Design review: a minibinder against a macro domain-containing protein from rosids

The target is a macro domain-containing protein from rosids, possibly shown here as a single domain of a longer protein.
Target sequence: MSLELLMTFYLFPLAIHRAAGPELLEACYKVPEVRPGIRCPTGEARITPGFKLPASHVIHTVGPIYNGDSNPAASLKSAYKNSLGVAKENNIKYIAFPAISCGVFGYPFEEAATVAISTVKEFADDLKEVHFVLFSDDIYNVWLNKAKELLQA
The binder is a minibinder of 88 residues.
Starting binder sequence: QPKSLVIDPKTGKIYTAEEPLAVMVAAIVAEAEDDDDDDELTRLARRILRRSPKARRALKRYKSSSRREREETVKRYGLAALLRLLQQ

Computed backbone of the complex, before any changes:
Amino acid sequence: MSLELLMTFYLFPLAIHRAAGPELLEACYKVPEVRPGIRCPTGEARITPGFKLPASHVIHTVGPIYNGDSNPAASLKSAYKNSLGVAKENNIKYIAFPAISCGVFGYPFEEAATVAISTVKEFADDLKEVHFVLFSDDIYNVWLNKAKELLQA
Amino acid sequence: QPKSLVIDPKTGKIYTAEEPLAVMVAAIVAEAEDDDDDDELTRLARRILRRSPKARRALKRYKSSSRREREETVKRYGLAALLRLLQQ
């Protein structure tokens, strides 16, 4: 199976690890700590192989907790931008995102969609396809409307 | 039910033509057929296949596709469907 990329985000790390197998966790432990106990600060991104996933790589990023971050828009943009930067460095042109920070981290859907789609647009020359995997009809409709507004206007 | 929005960011084109979950379930099952497959992703994909006529139709289409077409299908839809499966 030859998928190019899978994005993993804080909200789904357990499910990704179950599907990928134990080698993913082992690879995550090999990522150097930048501070004691921290391998990937909020807004940063790291890359590992996909292992048993039908994707060649996993890009790991940490989005903001909306009500606990002093500038959640900047942190969310940084998470998308650094993930896309890592993808570009690895010649990855097909990428899938969840709606970063929109689950229990509480990011409002329309604001998050604006950040996500505007950031993806900045990388348009580096990408062939971007997939957003959206957990409900409500957030899907918000993302669709924002994509039309920002990409087709 | 999770949905996928697929975008070509260079042209602004939005793709809504296929059911990504059905396609990815088909690909996972088809690629695992020759192995004893005990991993969690394949077991999940088989459970969905049993419940979904769309996934069963996608499996027939996938199996009749060329190697190049299969690779493009997995690249285009597989990651989105994987994330949807993992959000179940």
């Amino acid at each position: 199976m030859s998928l190019e990329l899978l994005m993993t985000f804080y909200l789904f790390p357990l499910a990704i690890h179950r599907a990928a197998g134990p080698e993913l966790l082992e690879a995550c432990y090999k990522v150097p700590e930048v501070r004691p106990g921290i391998r990937c600060p909020t807004g940063e991104a790291r890359i590992t192989p996909g292992f048993k996933l039908p994707a060649s790589h996993v890009i790991h990023t940490v989005g903001p907790i909306y009500n606990g971050d002093s500038n959640p828009a900047a942190s969310l943009k940084s998470a998308y931008k650094n993930s896309l930067g890592v993808a570009k460095e690895n010649n990855i042109k097909y990428i899938a995102f969840p709606a970063i920070s929109c689950g229990v981290f509480g990011y409002p859907f329309e604001e998050a969609a604006t950040v996500a789609i505007s950031t993806v647009k900045e990388f348009a020359d580096d990408l062939k396809e971007v997939h957003f995997v959206l957990f409900s009809d409500d957030i899907y409709n918000v993302w669709l409307n924002k994509a039309k507004e920002l990409l087709q206007a | 039910q999770p949905k996928s929005l697929v975008i070509d960011p260079k042209t602004g084109k939005i793709y809504t033509a296929e059911e990504p979950l059905a396609v990815m379930v088909a690909a996972i099952v088809a690629e695992a057929e020759d192995d004893d497959d005990d991993d969690e992703l394949t077991r999940l994909a088989r459970r969905i296949l049993r419940r979904s006529p769309k996934a069963r139709r996608a499996l027939k289409r996938y199996k009749s596709s060329s190697r190049r077409e299969r690779e493009e299908t997995v690249k285009r839809y597989g990651l989105a469907a994987l994330l949807r499966l993992l959000q179940q």

The site on the target combines a strand edge (E129 to L134), a nonpolar patch around L53, P54, A55, A96 and F97, and helical surfaces that include R18, Y140, W143 and L144. The binder met it with two main elements. Its first strand, residues 3 to 7, paired backbone to backbone with target V130, F132 and L134, while binder L5 packed on target Y140, W143 and L144. Its last helix, residues 74 to 87, lay over the nonpolar patch, and binder E40, on the second helix, formed a salt bridge with target R18. Every structure and every outcome below is a prediction model's reading of the interface; nothing here was measured at the bench.

The first variant carried L5->G, E40->Y and L86->Q. One would expect it to bind the target far more weakly than the parent, so the starting design stayed the parent. In the parent, L5 packed on target Y140, W143 and L144, E40 paired with target R18, and L86 packed on target A15 and I16. The model could not place the variant with confidence, so its new contacts cannot be read. The mutations removed two nonpolar side chains and one negative charge, which may explain the drop, but their shares cannot be separated.

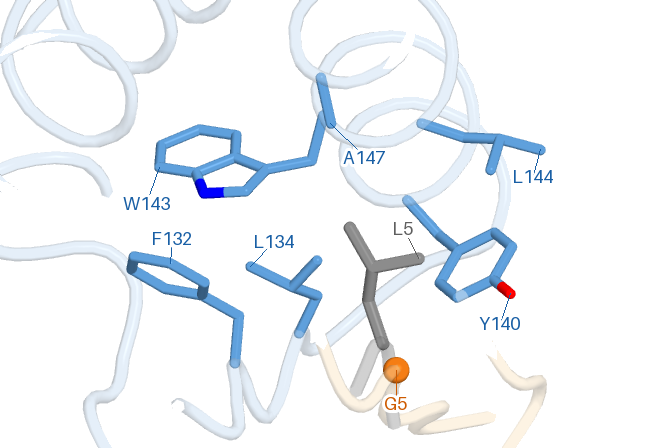
Close-up of L5->G near target F132, L134, Y140, W143, L144 and A147, with the old side chain gray, the new one orange and the target blue. Only one of the repeated predictions is pictured each time, with dashes for its possible hydrogen bonds; some don't hold up in repeat predictions, and the text doesn't count them.

The next variant combined V74->T and R84->E, both on the last helix. From what the model says, the pair likely has no real effect on binding, and it was not carried forward. T74 kept the parent's contact with target M1 and added one with L3. E84 still packed on target V133, as R84 had. The side chain at 84 probably sits where its charge matters little, since reversing that charge left the contact in place.

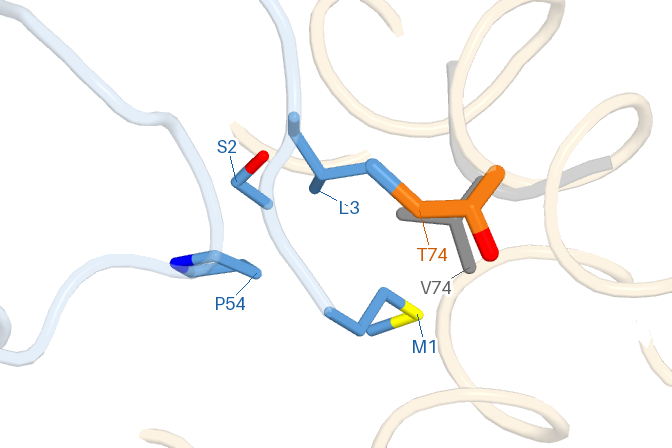
Close-up of V74->T near target M1, S2, L3 and P54.

L79->A and R84->Q came next. With both in place, the binder appears to outbind the parent, and this variant became the new parent. L79 had packed on target L3, L5, L6, A55, I95 and A96; A79 only grazed A55 and A96. Q84 kept the packing on target V133. Elsewhere, binder Y77 gained target H131, L83 gained P98 and L85 gained I16, while P9, L86 and Q87 each lost a contact. The smaller alanine may have let the helix settle better against the target, though the two mutations were not tested apart.

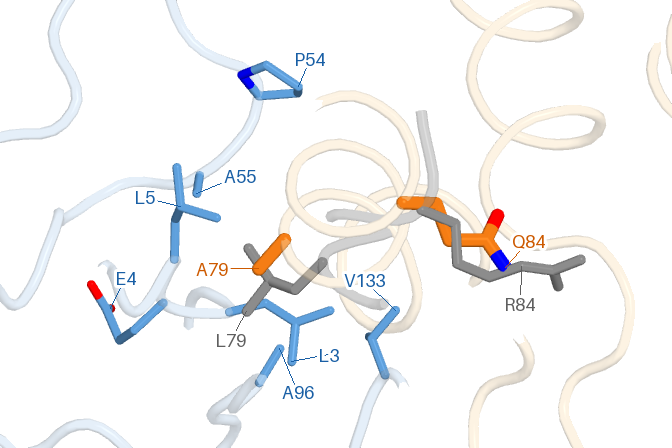
Close-up of L79->A and R84->Q near target L3, E4, L5, P54, A55, A96 and V133.

The following variant made three changes: S4->K, E40->R and A79->V. One would expect it to bind the target far more weakly than the parent, which was kept. S4 had lightly touched target H131, F132, V133 and Y140, and E40 had held its salt bridge with target R18. Again the model gave no trustworthy placement. E40->R would set a positive charge against the positive R18, a likely contributor, but no single mutation can be blamed.

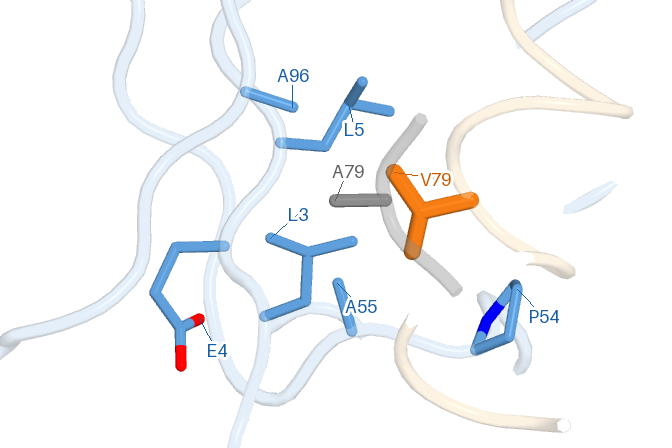
Close-up of A79->V near target L3, E4, L5, P54, A55 and A96.

Another triple variant brought S4->T, D37->E and A58->N. From what the model says, this set likely enhances binding, and all three mutations were carried forward. S4 had made only slight contact, whereas T4 packed on target H131, perhaps because threonine is a little larger. Positions 37, in a loop, and 58, on the third helix, had no steady target contact before or after. Binder P9 also gained target V130, and Y15 gained E129. The share of each mutation remains unknown.

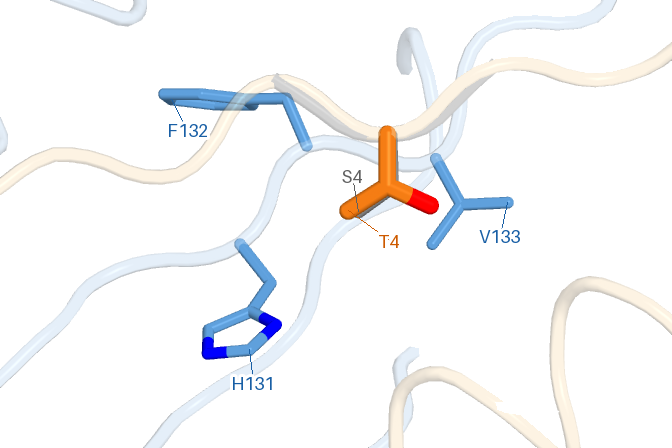
Close-up of S4->T near target H131, F132 and V133.

G78->V was tested alone, on the last helix. With it in place, the binder appears to underperform the parent, which stayed unchanged. G78 had barely met target P54 and A55; V78 packed on P54. Meanwhile A79 lost target L3 and Q87 lost V133. The added bulk probably cost more in neighboring contacts than it gained.

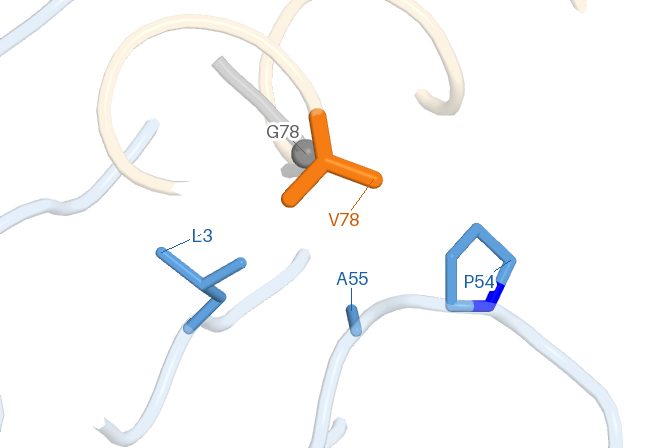
Close-up of G78->V near target L3, P54 and A55.

Y62->F, on the third helix, was also tested alone. One would expect this variant to bind the target more tightly than the parent, and it became the new parent. Neither side chain touched the target, so any effect must be indirect. Binder M24 and L41 gained packing on target P54, and L44 gained A15, while Y15, E72 and A79 each lost a contact. These shifts accompany the gain but do not show how losing one hydroxyl produced it.

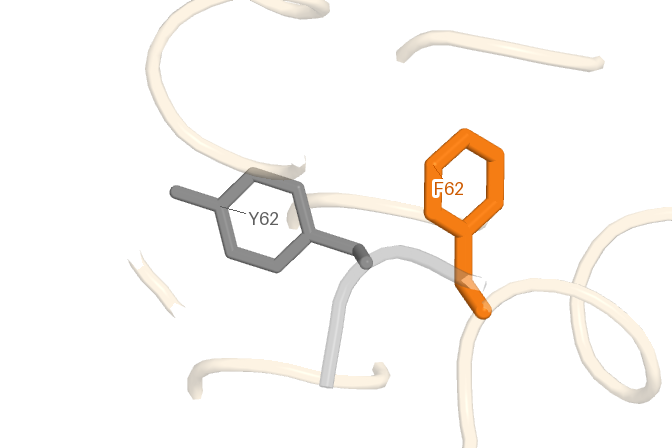
Close-up of Y62->F, with no target residue close enough to be drawn.

The next variant held L5->F, L82->S and L83->R. From what the model says, the combination likely diminishes binding, and the parent was kept. F5 preserved the backbone pairing with target F132 and packed more widely than L5, adding F132, L134 and A147. S82 lost target P54 but formed a hydrogen bond to the backbone of A55, and R83 lost F97. Putting polar and charged side chains where two leucines had met a nonpolar patch may have outweighed the extra packing at 5.

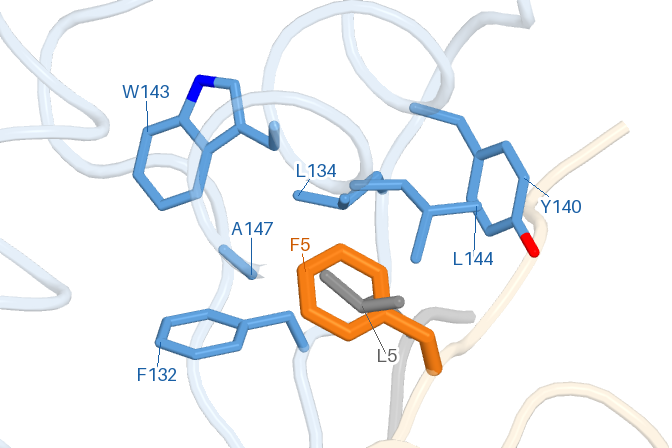
Close-up of L5->F near target F132, L134, Y140, W143, L144 and A147.

R47->H and A80->G were then combined. With them in place, the binder appears to underperform the parent, and neither was retained. R47, on the second helix, had only brushed target A15, and H47 had no steady contact. A80 had packed on target H131, whereas G80 merely grazed A96 and V133. Loss of the alanine side chain may have mattered, but the two changes were not separated.

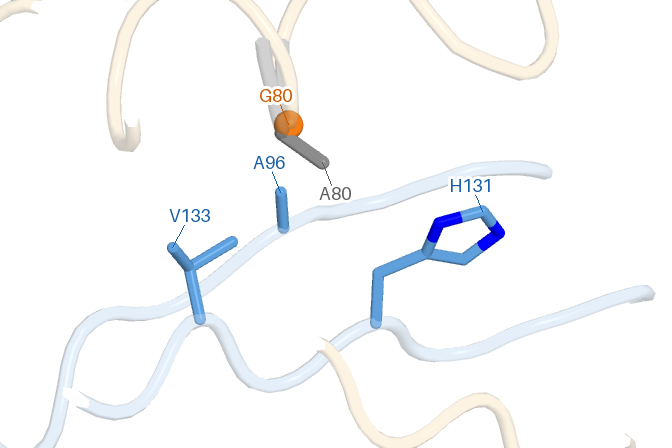
Close-up of A80->G near target A96, H131 and V133.

R76->A was a single mutation on the last helix. One would expect this variant to bind the target far more weakly than the parent, which was kept. R76 had packed on target Y94 and E129 and formed a salt bridge with E129; A76 only skimmed M1 and L3. Losing the positive charge opposite E129 is the likely cause.

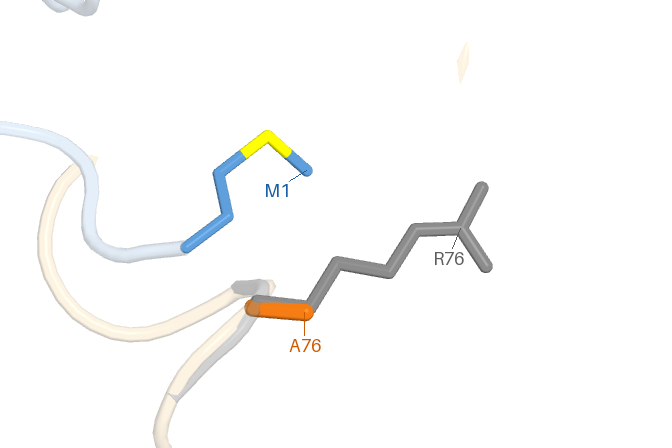
Close-up of R76->A near target M1, with the old binder laid onto the new pose.

F62->Y, which undid an earlier change, was paired with A79->L. From what the model says, the pair likely diminishes binding severely, and the parent stayed. Position 62 still met no target residue. L79 packed on target A96, but binder L41 lost P54, L44 lost A15 and A80 lost H131. The larger side chain at 79 may have crowded the helix, though the change at 62 could have contributed.

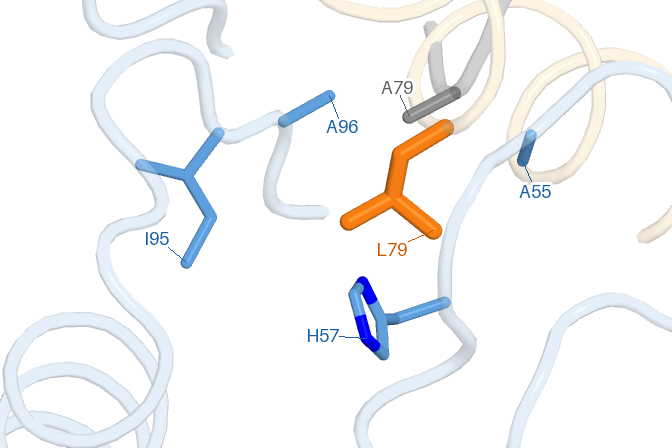
Close-up of A79->L near target A55, H57, I95 and A96.

L5->E and L82->E followed together. With both in place, the binder appears to underperform the parent, so neither was carried forward. E5 kept the backbone pairing with target F132 and packing on W143, but lost packing on Y140 and L144; its side chain formed a hydrogen bond to the backbone of L144. E82 kept target L53 and P54 and added contacts with A55. Negative charge in largely nonpolar surroundings probably cost more than these polar contacts returned.

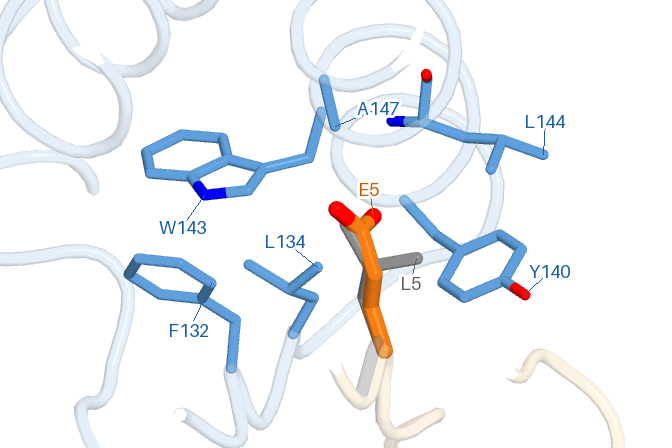
Close-up of L5->E near target F132, L134, Y140, W143, L144 and A147.

T16->N and L83->Y made up the next variant. One would expect it to bind the target far more weakly than the parent, which was retained. N16 touched target Y140 as lightly as T16 had, and Y83 packed on the same A96, F97, P98 and V133 as L83. Binder Q87 lost target V133. These small differences do not explain so large a drop.

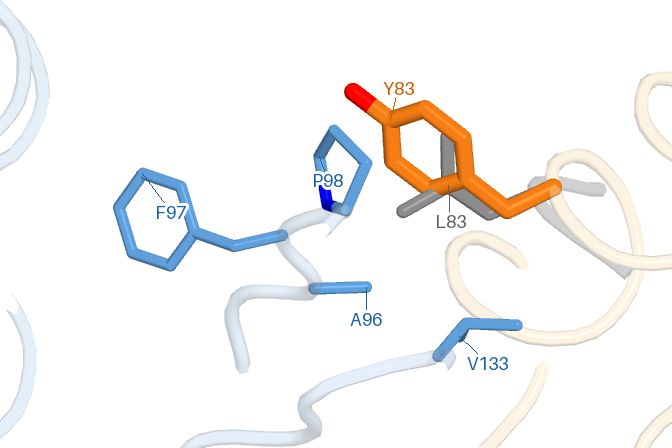
Close-up of L83->Y near target A96, F97, P98 and V133.

L82->I and L86->F were tried together on the last helix. From what the model says, they likely diminish binding, and the parent was kept. I82 held the same packing on target L53 and P54. F86 kept F12 but exchanged I16 for T8 and L11. The bulkier ring may fit less well at 86, though the pair does not prove it.

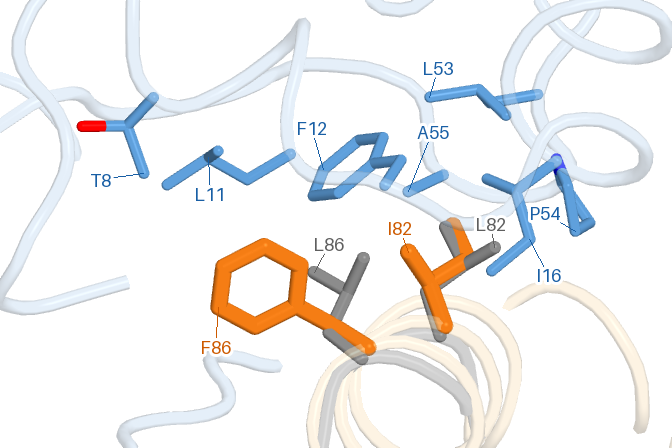
Close-up of L86->F and L82->I near target T8, L11, F12, I16, L53, P54 and A55.

R47->Y was tested alone. With it in place, the binder appears to underperform the parent, which was left unchanged. R47 had barely reached target A15, and Y47 made no steady contact. So slight a loss does not really account for the result.

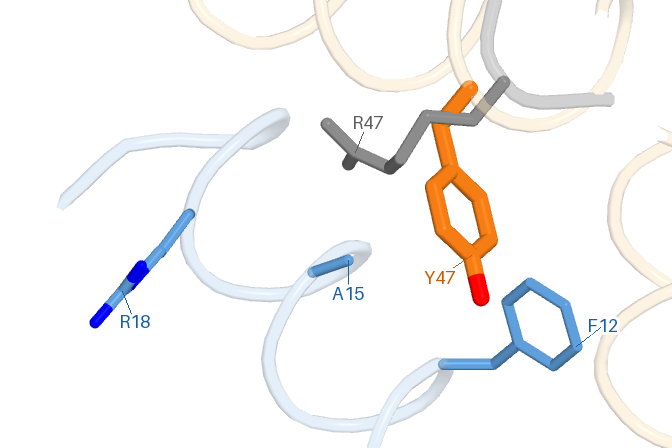
Close-up of R47->Y near target F12, A15 and R18.

The best design overall was therefore the Y62->F variant, which carries L79->A, R84->Q, S4->T, D37->E, A58->N and Y62->F. It is predicted to bind far better than the starting design.
Final binder sequence: QPKTLVIDPKTGKIYTAEEPLAVMVAAIVAEAEDDDEDDELTRLARRILRRSPKARRNLKRFKSSSRREREETVKRYGAAALLQLLQQ

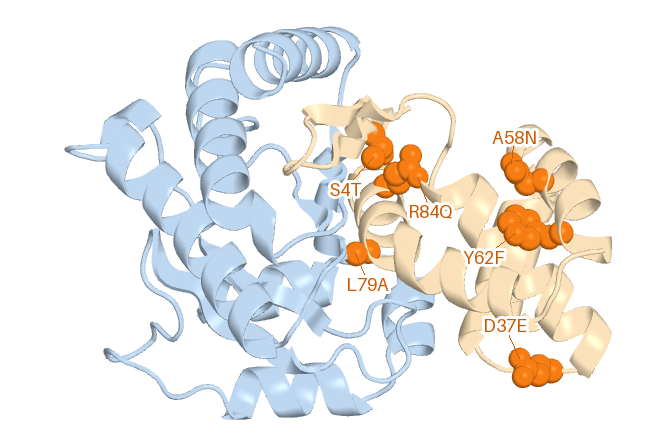
The whole final complex, with the target pale blue, the binder pale orange and the side chains that differ from the start shown as orange spheres.

The predictions favor a binder whose first strand pairs with target V130, F132 and L134 and places leucine at 5 against Y140, W143 and L144. Glycine, phenylalanine and glutamate at 5 all appeared in weaker variants, though never alone. On the last helix, the clearest need is a positive charge at 76 facing target E129. Small residues suit 78 and 79: valine at 78 was unfavorable by itself, and valine and leucine at 79 fell in mixed variants. Leucines at 82, 83 and 86 look worth keeping over the nonpolar patch and target F12 and I16, again with the doubt that comes from combined mutations. Position 84 seems tolerant, and threonine at 4 and glutamate at 40, opposite target R18, are sensible choices. Arginine at 47 and phenylalanine at 62 are also favored, although direct contacts explain neither. The main things to avoid are bulk at 78 and 79, loss of the charge at 76, and polar or charged replacements for the buried leucines, even when they offer a new hydrogen bond.